Side-Chain Replacements in a Minibinder Against a Ferritin-Like Protein

The target is a bacterial ferritin-like domain-containing protein, or possibly one domain of it.

Target sequence: MNKDQVKELLLQALETEAGGVQIYTAALECAENEELRQEWAEYLEQTREHEETLRNILAELEIDPEEETPGRQVVRHLGESLLKAMEMAIQSGDRAGAQLVASECVVLAETKDHHNWGLLGEIAQQSKGALAQALKETYEDIEEQEDQHLYHTRGWSRELWMESLGLPAVLPPPEEEKDVKSAIGAERAKKARKKML

Starting minibinder sequence: KFTLKFIRRRAYYDAKAAFPDESPEERFEAFFDMLDFVLKKLGVDDDDLDDDEEIEDVDMEELSELLKRARKRYRRLLKKRR

Predicted complex (target, then binder):
């Protein structure tokens, strides 16, 4: 296992979580829907816990959490661009537009975060040693939460976009209904379709 | 408090996130099973046609815990079928 690349991944993951705290904080300022605000507040607190977990893992592995790596610098740069995007959206004065931009920024950030934890999960499952042991008790809960952050916000972004286009934002989406194999499943999916916004 | 449609929304995306390797049909079944579990625990009659109705006496932590219990229960049901 390439130790330099493992360190690079861990530092990128830390940067992603630290940036995520900033991104959720900015997204909460953009949030107009109260239910979305409460959902993102939950995710912000979970992101803070994920950052602390990574800092504890780095300390156990005797890796400097402040060490700079090329990949970490890219993650930081991209996170700062998302913060700038939300700032620009707020300055436009369009509250609904700012909320939509924030949802897209969160999706972009969570895509990297989700990817990081998937890779850390592979290390925990496929390797032995200090990192695999440090991850063993924590990565499954965190990966589950990162999946929720990504999928829930992706759903919000889709629904907000559909509303902005003047189209009904329904669940389950029609394209997912046609993937259902049984007639009973398809009928239940059709009954469950409701406007979300 | 939360609208019924928010609770449906949470259950829907929770099922998608929790069961990514399952068929679309199985994910829909997970969604329905998890939603039924949560609504029953909240004492909500799902005969109500108004999705904008607000459900009182539940906060985000309680809803998240109920959904966690629901997906954990469903995960066990999947293992027994296999």
């Amino acid at each position: 296992m390439n130790k330099d690349q493992v360190k690079e991944l861990l530092l990128q993951a830390l940067e992603t979580e630290a940036g995520g705290v900033q991104i959720y904080t900015a997204a909460l300022e953009c949030a107009e829907n109260e239910e979305l605000r409460q959902e993102w507040a939950e995710y912000l607190e979970q992101t803070r816990e994920h950052e602390e977990t990574l800092r504890n893992i780095l300390a156990e592995l005797e890796i400097d959490p402040e060490e700079e790596t090329p990949g970490r610098q890219v993650v930081r740069h991209l996170g700062e661009s998302l913060l700038k995007a939300m700032e620009m959206a707020i300055q436009s004065g369009d509250r609904a537009g700012a909320q939509l931009v924030a949802s897209e920024c969160v999706v972009l950030a969570e895509t990297k975060d989700h990817h990081n934890w998937g890779l850390l999960g592979e290390i925990a499952q496929q390797s032995k040693g200090a990192l695999a042991q440090a991850l063993k008790e924590t990565y499954e809960d965190i990966e589950e939460q990162e999946d929720q952050h990504l999928y829930h916000t992706r759903g919000w972004s889709r629904e907000l976009w559909m509303e902005s286009l003047g189209l009904p934002a329904v669940l389950p989406p029609p394209e997912e209904e046609k993937d259902v194999k049984s007639a009973i499943g398809a009928e239940r999916a059709k009954k469950a379709r409701k406007k979300m916004l | 408090k939360f609208t019924l449609k928010f609770i449906r929304r949470r259950a829907y995306y929770d099922a998608k996130a929790a069961f990514p390797d399952e068929s679309p049909e199985e994910r829909f079944e997970a969604f329905f099973d998890m939603l039924d579990f949560v609504l029953k625990k909240l004492g909500v009659d799902d005969d109500d046609l108004d999705d904008d109705e607000e459900i009182e006496d539940v906060d985000m932590e309680e809803l998240s815990e109920l959904l966690k219990r629901a997906r954990k229960r469903y995960r066990r049901l999947l293992k027994k079928r296999r």

All structures and effects on binding described here come from computational prediction, not from laboratory measurement.

Problem: The starting design is our first reference. Its Lys5 rests against target Met196, and its Phe32 against target Arg188, Ala189 and Ala192. What follows from changing Lys5 to Arg and Phe32 to Leu?

Solution: Predicted affinity rises, and this mutant becomes the reference. Arg5 has no stable partner, Leu32 meets target Glu187, and binder Phe28 trades target Glu176 and Ala189 for Ala183 and Ile184. The binder's second helix may fit more comfortably, but neither replacement can be credited alone.

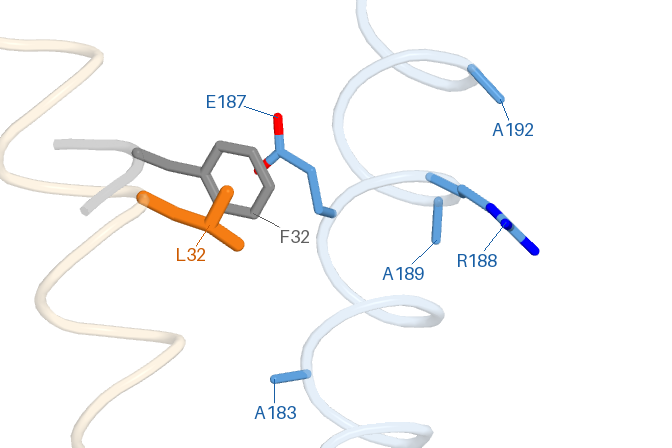
Phe32 to Leu, with the old side chain gray, the new one orange, and target residues including Glu187, Arg188 and Ala189 blue. The close-ups each come from a single predicted structure, whose polar contacts are dashed; a bond that most other predictions lack is treated as absent in the text.

Problem: Binder loop residues Lys1 and Pro20 have no lasting contact with the target. What do Lys1 to Gly and Pro20 to Lys do?

Solution: Predicted affinity is essentially unchanged, so the reference stays. Gly1 remains free, while Lys20 lies against target Tyr151 and forms a salt bridge with Asp147. Contacts lost along the binder's second helix may offset that gain.

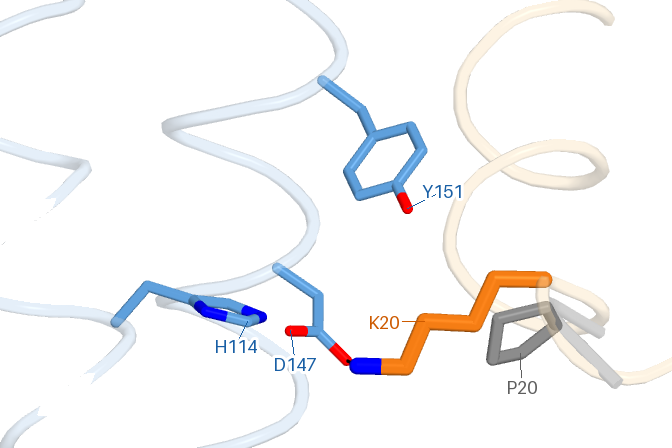
Pro20 to Lys, with target His114, Asp147 and Tyr151.

Problem: Binder Phe28 touches target Pro172, Val180, Ala183 and Ile184, whereas Leu4, Pro20 and Lys80 lack regular partners. How does a mutant with Leu4 to Phe, Pro20 to Lys, Phe28 to Glu and Lys80 to Ala fare?

Solution: It is predicted to bind better, and all four replacements enter the reference. Lys20 pairs with target Asp147, Glu28 keeps only Val180, and Phe4 and Ala80 stay unengaged. The binder shifts, so that Arg5 bridges to target Glu159, while Arg5 and Arg8 hydrogen-bond to the target backbone at Ala169 and Leu171, respectively. These polar links may explain the combined gain.

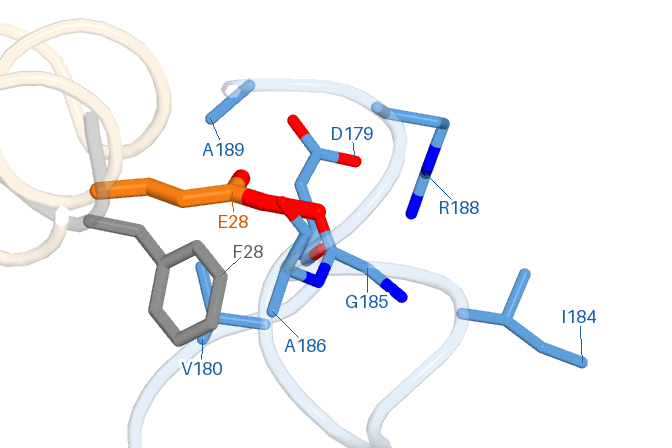
Phe28 to Glu, with target residues including Val180 and Ile184.

Problem: Tyr13, in the binder's first helix, nestles among target Tyr151, His152, Gly155 and Leu171. Ser64, in its third, hydrogen-bonds to target Glu42. What about Tyr13 to Asn with Ser64 to Val?

Solution: Predicted affinity falls sharply. In an altered pose, Asn13 reaches only target His152, and Val64 merely grazes Glu42. Asparagine is probably too small to fill the ring's place, and valine has no hydroxyl to offer.

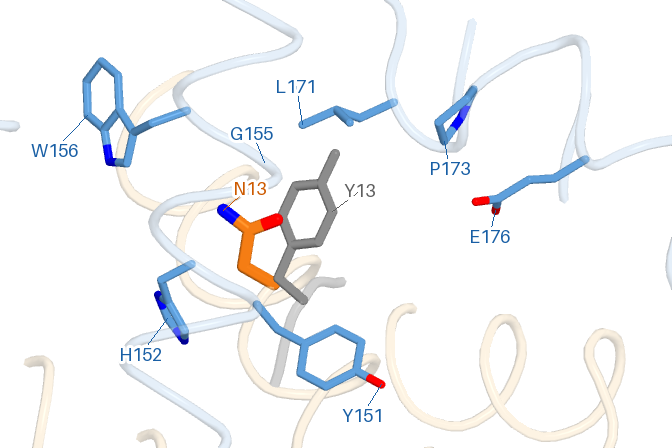
Tyr13 to Asn, with target residues including Tyr151, His152 and Leu171.

Problem: Binder Arg9 lies on target Trp156 and pairs with Glu159, while binder Tyr12 covers target Leu171, Pro172 and Pro173. Binder Asp14 and Ser64 hydrogen-bond to target His152 and Glu42, respectively. What comes of Arg9 to Lys, Tyr12 to Val, Asp14 to Gln and Ser64 to Thr?

Solution: The set is predicted to be severely damaging. No reliable placement of the binder emerges, so the new contacts are unknown and cannot explain the result.

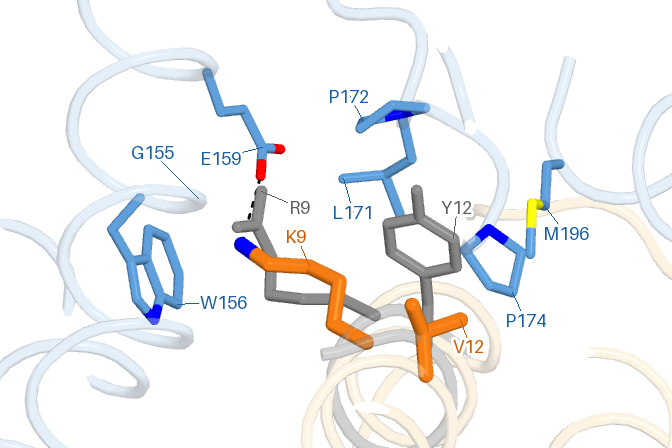
Arg9 to Lys and Tyr12 to Val, with target residues including Trp156, Glu159 and Leu171.

Problem: Thr3, in the binder's opening loop, hydrogen-bonds to target Glu35 through both backbone and side chain. Tyr12 covers target Leu171 through Pro173. What happens with Thr3 to Gln and Tyr12 to Phe?

Solution: This mutant is far inferior by the score. The pose moves, and Phe12 keeps the same three partners, but Gln3 hardly reaches target Glu35. Losing the short threonine's hydrogen bonds is a plausible cause, though the missing tyrosine hydroxyl could also matter.

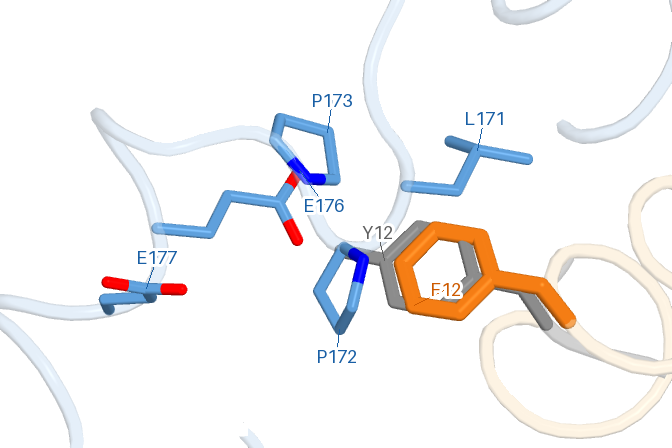
Tyr12 to Phe, with target residues including Leu171, Pro172 and Pro173.

Problem: Binder Arg10 bridges to target Glu39 and Glu42, hydrogen-bonds to Tyr43 and touches His152. Tyr12 and Tyr13 cover the target around Pro172 and His152, and Arg27 is free. What do we expect from Arg10 to Met, Tyr12 to Phe, Tyr13 to Arg and Arg27 to Tyr?

Solution: The mutant is predicted to bind much worse. Met10 still touches target Glu39 and His152 but makes no polar bonds, Phe12 loses target Leu171, and Tyr27 stays free. Arg13 gains a salt bridge to target Glu159, apparently too little to repay the lost bridges and aromatic packing.

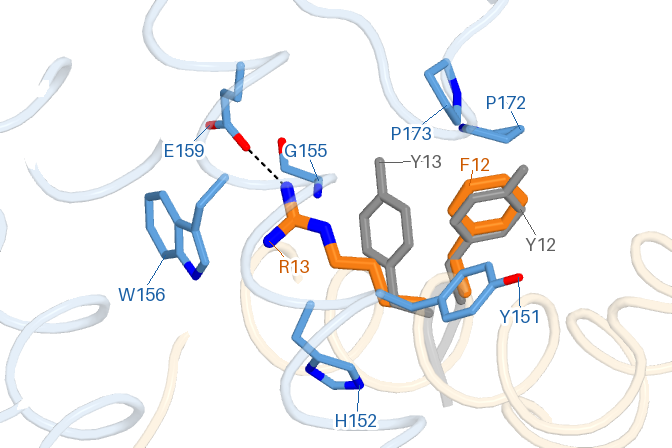
Tyr13 to Arg and Tyr12 to Phe, with target residues including His152, Glu159 and Pro172.

Problem: Binder Ala17 sits against target Asp147 and Tyr151, and binder Asp33 has no regular partner. Do Ala17 to Ser and Asp33 to Phe matter?

Solution: They are predicted to be harmless but bring no gain, and are not kept. Ser17 has the same neighbours as alanine, probably because it is nearly as small, and Phe33 finds no partner.

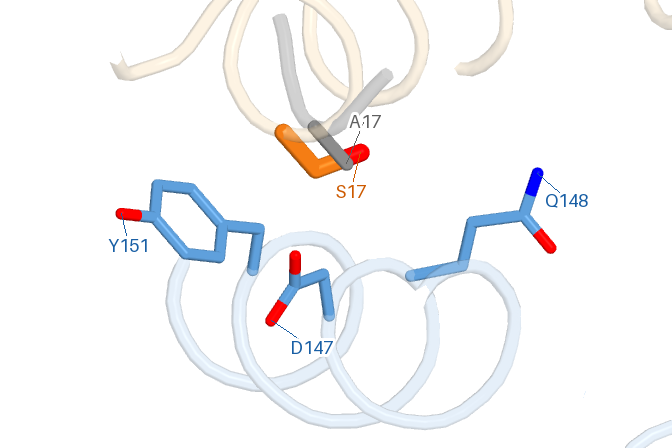
Ala17 to Ser, with target Asp147, Gln148 and Tyr151.

Problem: Binder Arg5 holds target Glu159 and the Ala169 backbone, and binder Lys20 pairs with target Asp147. Where do Arg5 to Lys and Lys20 to Phe lead?

Solution: Predicted affinity falls. Lys5 preserves the salt bridge but not the backbone bond, and Phe20 only brushes target Asp147 and Tyr151. Either loss may count, since lysine lacks arginine's forked set of donors and phenylalanine has no charge.

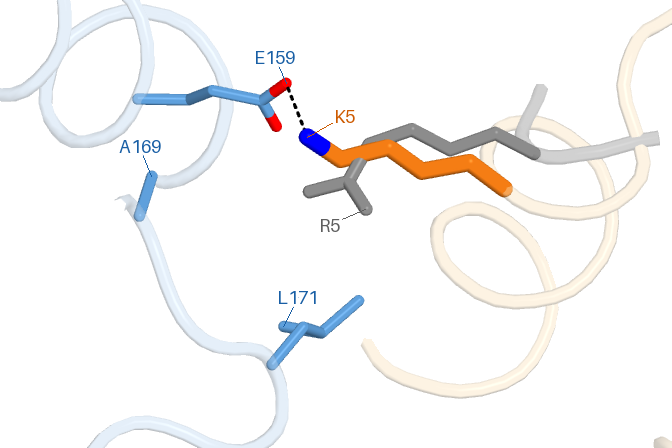
Arg5 to Lys, with target Glu159, Ala169 and Leu171.

Problem: Binder Arg5 again holds target Glu159 and Ala169. Binder Glu28 and Met60 touch target Val180 and Glu39, respectively, and Arg75 pairs with target Glu144. What results from Arg5 to Lys, Glu28 to Phe, Met60 to Ala and Arg75 to Lys?

Solution: Together they are predicted to be very harmful. Lys75 retains its bridge and Phe28 adds target Pro172 and Ala189, but Lys5 disengages and Ala60 just skims target Gln38. The losses at positions 5 and 60, along with a displaced pose, may outweigh the added packing.

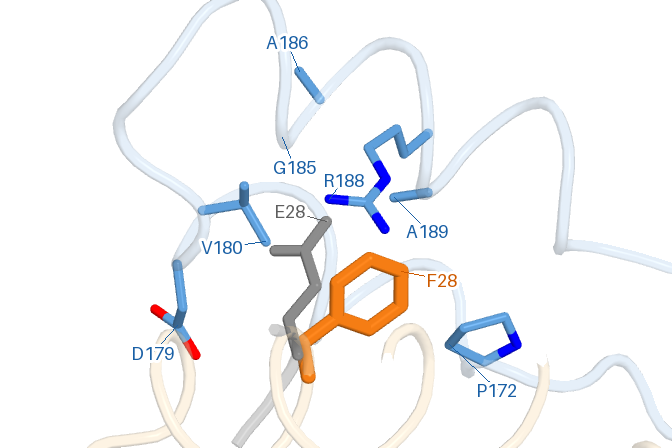
Glu28 to Phe, with target residues including Pro172, Val180 and Ala189.

Problem: Binder Phe6 lies on target Glu35 and Trp156, and Arg9 engages target Trp156 and Glu159. Arg10 holds target Glu39, Glu42, Tyr43 and His152, and Glu28 touches target Val180. How do Phe6 to Arg, Arg9 to Val, Arg10 to Leu and Glu28 to Thr perform?

Solution: There is a steep fall in predicted affinity. Arg6 bridges to target Glu35 and Glu159, while Val9, Leu10 and Thr28 simply touch target Leu171, Glu39 and Val180, respectively. On this acidic surface, one new arginine seems unable to stand in for the two removed.

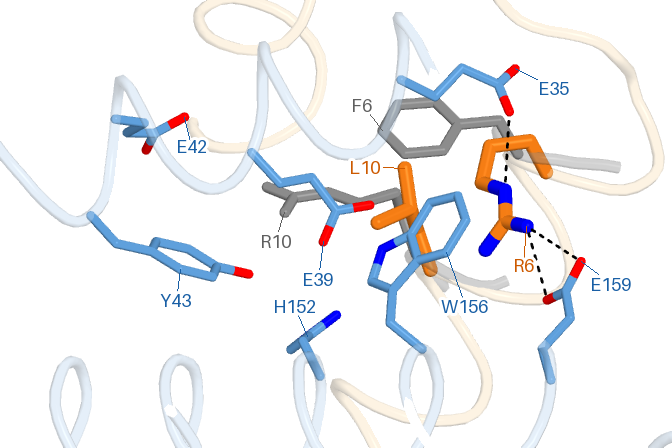
Phe6 to Arg and Arg10 to Leu, with target residues including Glu35, Glu39 and Glu159.

Problem: Binder Tyr13 contacts target Tyr151, His152, Gly155 and Leu171. Binder Lys16 runs along target Tyr151 and pairs with Glu176. What is the effect of Tyr13 to His and Lys16 to Glu?

Solution: Binding is predicted to be much worse. His13 loses target Tyr151 and Leu171, and Glu16 keeps its packing but not the salt bridge. Both the smaller ring and the reversed charge could contribute.

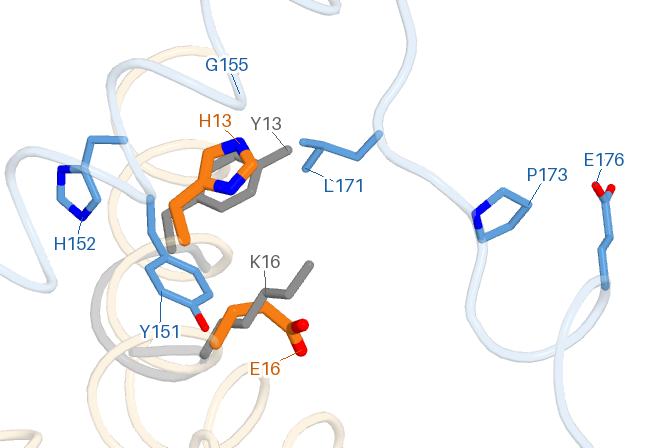
Tyr13 to His and Lys16 to Glu, with target residues including Tyr151, His152 and Glu176.

Problem: With binder Lys16 on target Tyr151 and Glu176, and binder Glu28 on target Val180, what do Lys16 to Gln and Glu28 to Phe bring?

Solution: The pair is predicted to be tolerated, with no real change, and the reference stands. Gln16 still lies along target Tyr151, and Phe28 meets target Pro172. The bridge to target Glu176 therefore looks dispensable, unless the new ring compensates for it.

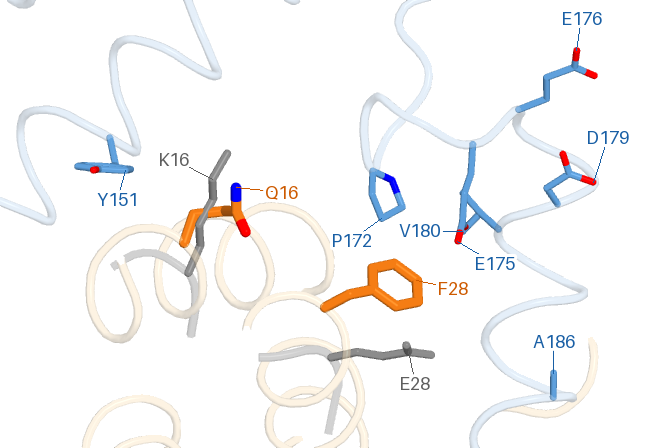
Glu28 to Phe and Lys16 to Gln, with target residues including Tyr151, Pro172 and Glu176.

Problem: Binder Phe2 leans on target Glu35 and Gln38, while binder Arg27 has no consistent contact. What if we change Phe2 to Tyr and Arg27 to Glu?

Solution: Predicted affinity falls a long way. Tyr2 gains a hydrogen bond to target Gln38, but the binder moves and its Thr3 lets go of target Glu35. The hydroxyl may pull the loop out of place, although the charge reversal at position 27 cannot be excluded.

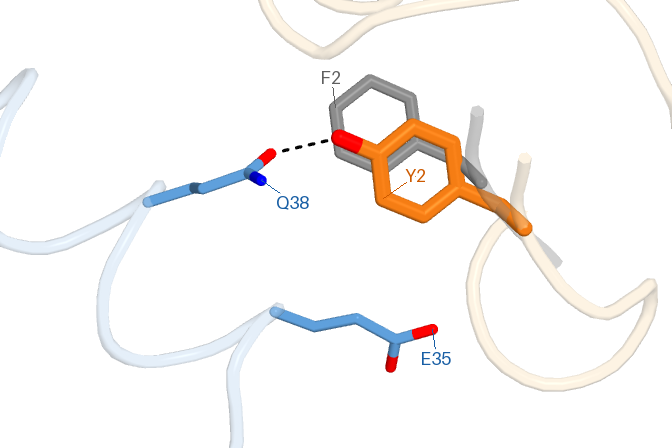
Phe2 to Tyr, with target Glu35 and Gln38.

Problem: Binder Thr3 hydrogen-bonds to target Glu35, Lys20 and Arg71 pair with target Asp147 and Glu144, respectively, and Arg27 is free. How do Thr3 to Met, Lys20 to Glu, Arg27 to Leu and Arg71 to Ile turn out?

Solution: By the score, the mutant is greatly inferior. Met3 and Leu27 have no firm contacts, and Ile71 scarcely meets the target. Glu20 hydrogen-bonds to target Tyr151 but sits near the acidic Glu143 and Asp147, so repulsion probably compounds the lost polar bonds.

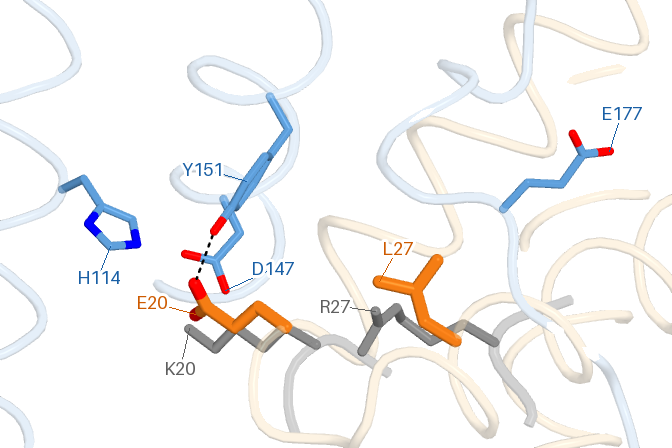
Lys20 to Glu and Arg27 to Leu, with target His114, Asp147, Tyr151 and Glu177.

Problem: In the binder's second helix, Glu28 touches target Val180, and Leu32 now lacks a stable partner. What do Glu28 to Asp and Leu32 to Glu change?

Solution: Predicted affinity stays about level, and neither is adopted. The pose shifts, with Asp28 near the like-charged target Glu176 and Glu32 brushing target Gly185. Such tolerance suggests that these positions contribute little in this reference.

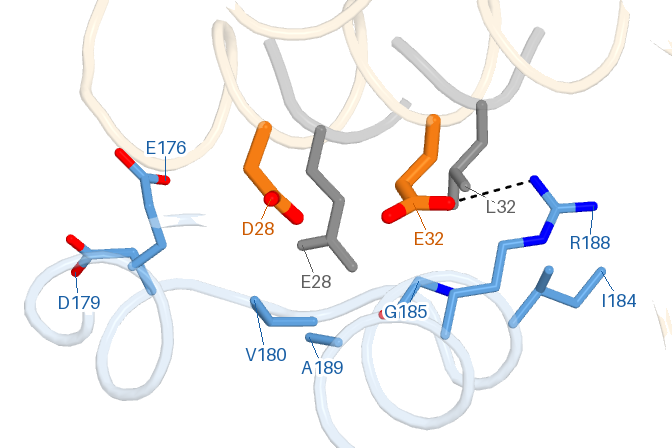
Glu28 to Asp and Leu32 to Glu, with target residues including Glu176, Val180 and Gly185.

Problem: Binder Phe6 spans target Glu35 and Trp156, and binder Lys16 engages target Tyr151 and Glu176. What follows from Phe6 to Asn and Lys16 to Arg?

Solution: These replacements are predicted to be highly damaging. Asn6 hydrogen-bonds to target Glu35 but leaves Trp156, Arg16 moves its bridge to target Glu175, and binder Thr3 loses its hydrogen bonds. Lost ring packing is a likely cause, though it is not tested alone.

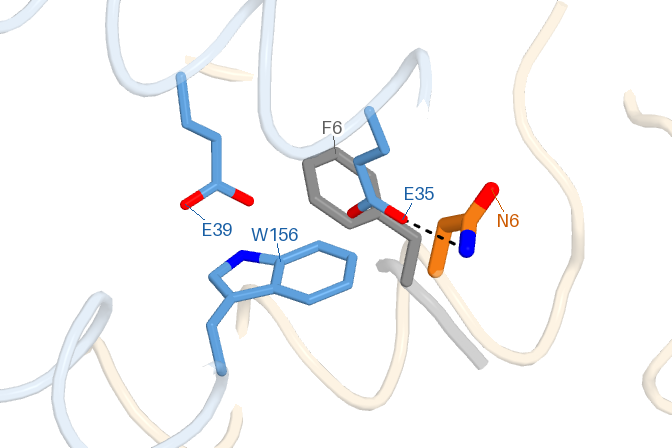
Phe6 to Asn, with target Glu35, Glu39 and Trp156.

The best design overall is the third mutant, which is predicted to bind better than the start. It carries Leu4 to Phe, Lys5 to Arg, Pro20 to Lys, Phe28 to Glu, Phe32 to Leu and Lys80 to Ala.

Final sequence: KFTFRFIRRRAYYDAKAAFKDESPEEREEAFLDMLDFVLKKLGVDDDDLDDDEEIEDVDMEELSELLKRARKRYRRLLKARR

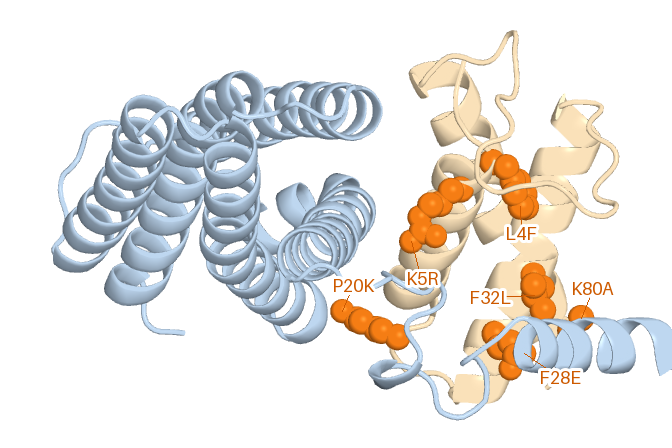
The final complex, with the target pale blue, the binder pale orange and the side chains that differ from the start as orange spheres.

What, then, does this target want? Every mutant combines replacements, so lessons about single positions are inferences. The predictions favor positive side chains facing the target's acids: binder Arg5 and Arg9 at Glu159, Arg10 at Glu39 and Glu42, Lys20 at Asp147, and Arg71 and Arg75 at Glu144. They also favor large aromatic rings along the first helix, with Phe6 on target Trp156, Tyr12 on target Leu171 through Pro173, and Tyr13 between target Tyr151 and Leu171. Binder Phe2 and Thr3 appear to secure the opening loop at target Glu35, while the short polar Asp14 and Ser64 supply hydrogen bonds to target His152 and Glu42.

The predictions leave more freedom at binder positions 28, 32 and 33, and accept glutamine at 16 and serine at 17. They disfavor designs that shrink the first helix's rings, strip its arginines, disturb the opening loop's hold or place an acid beside target Asp147.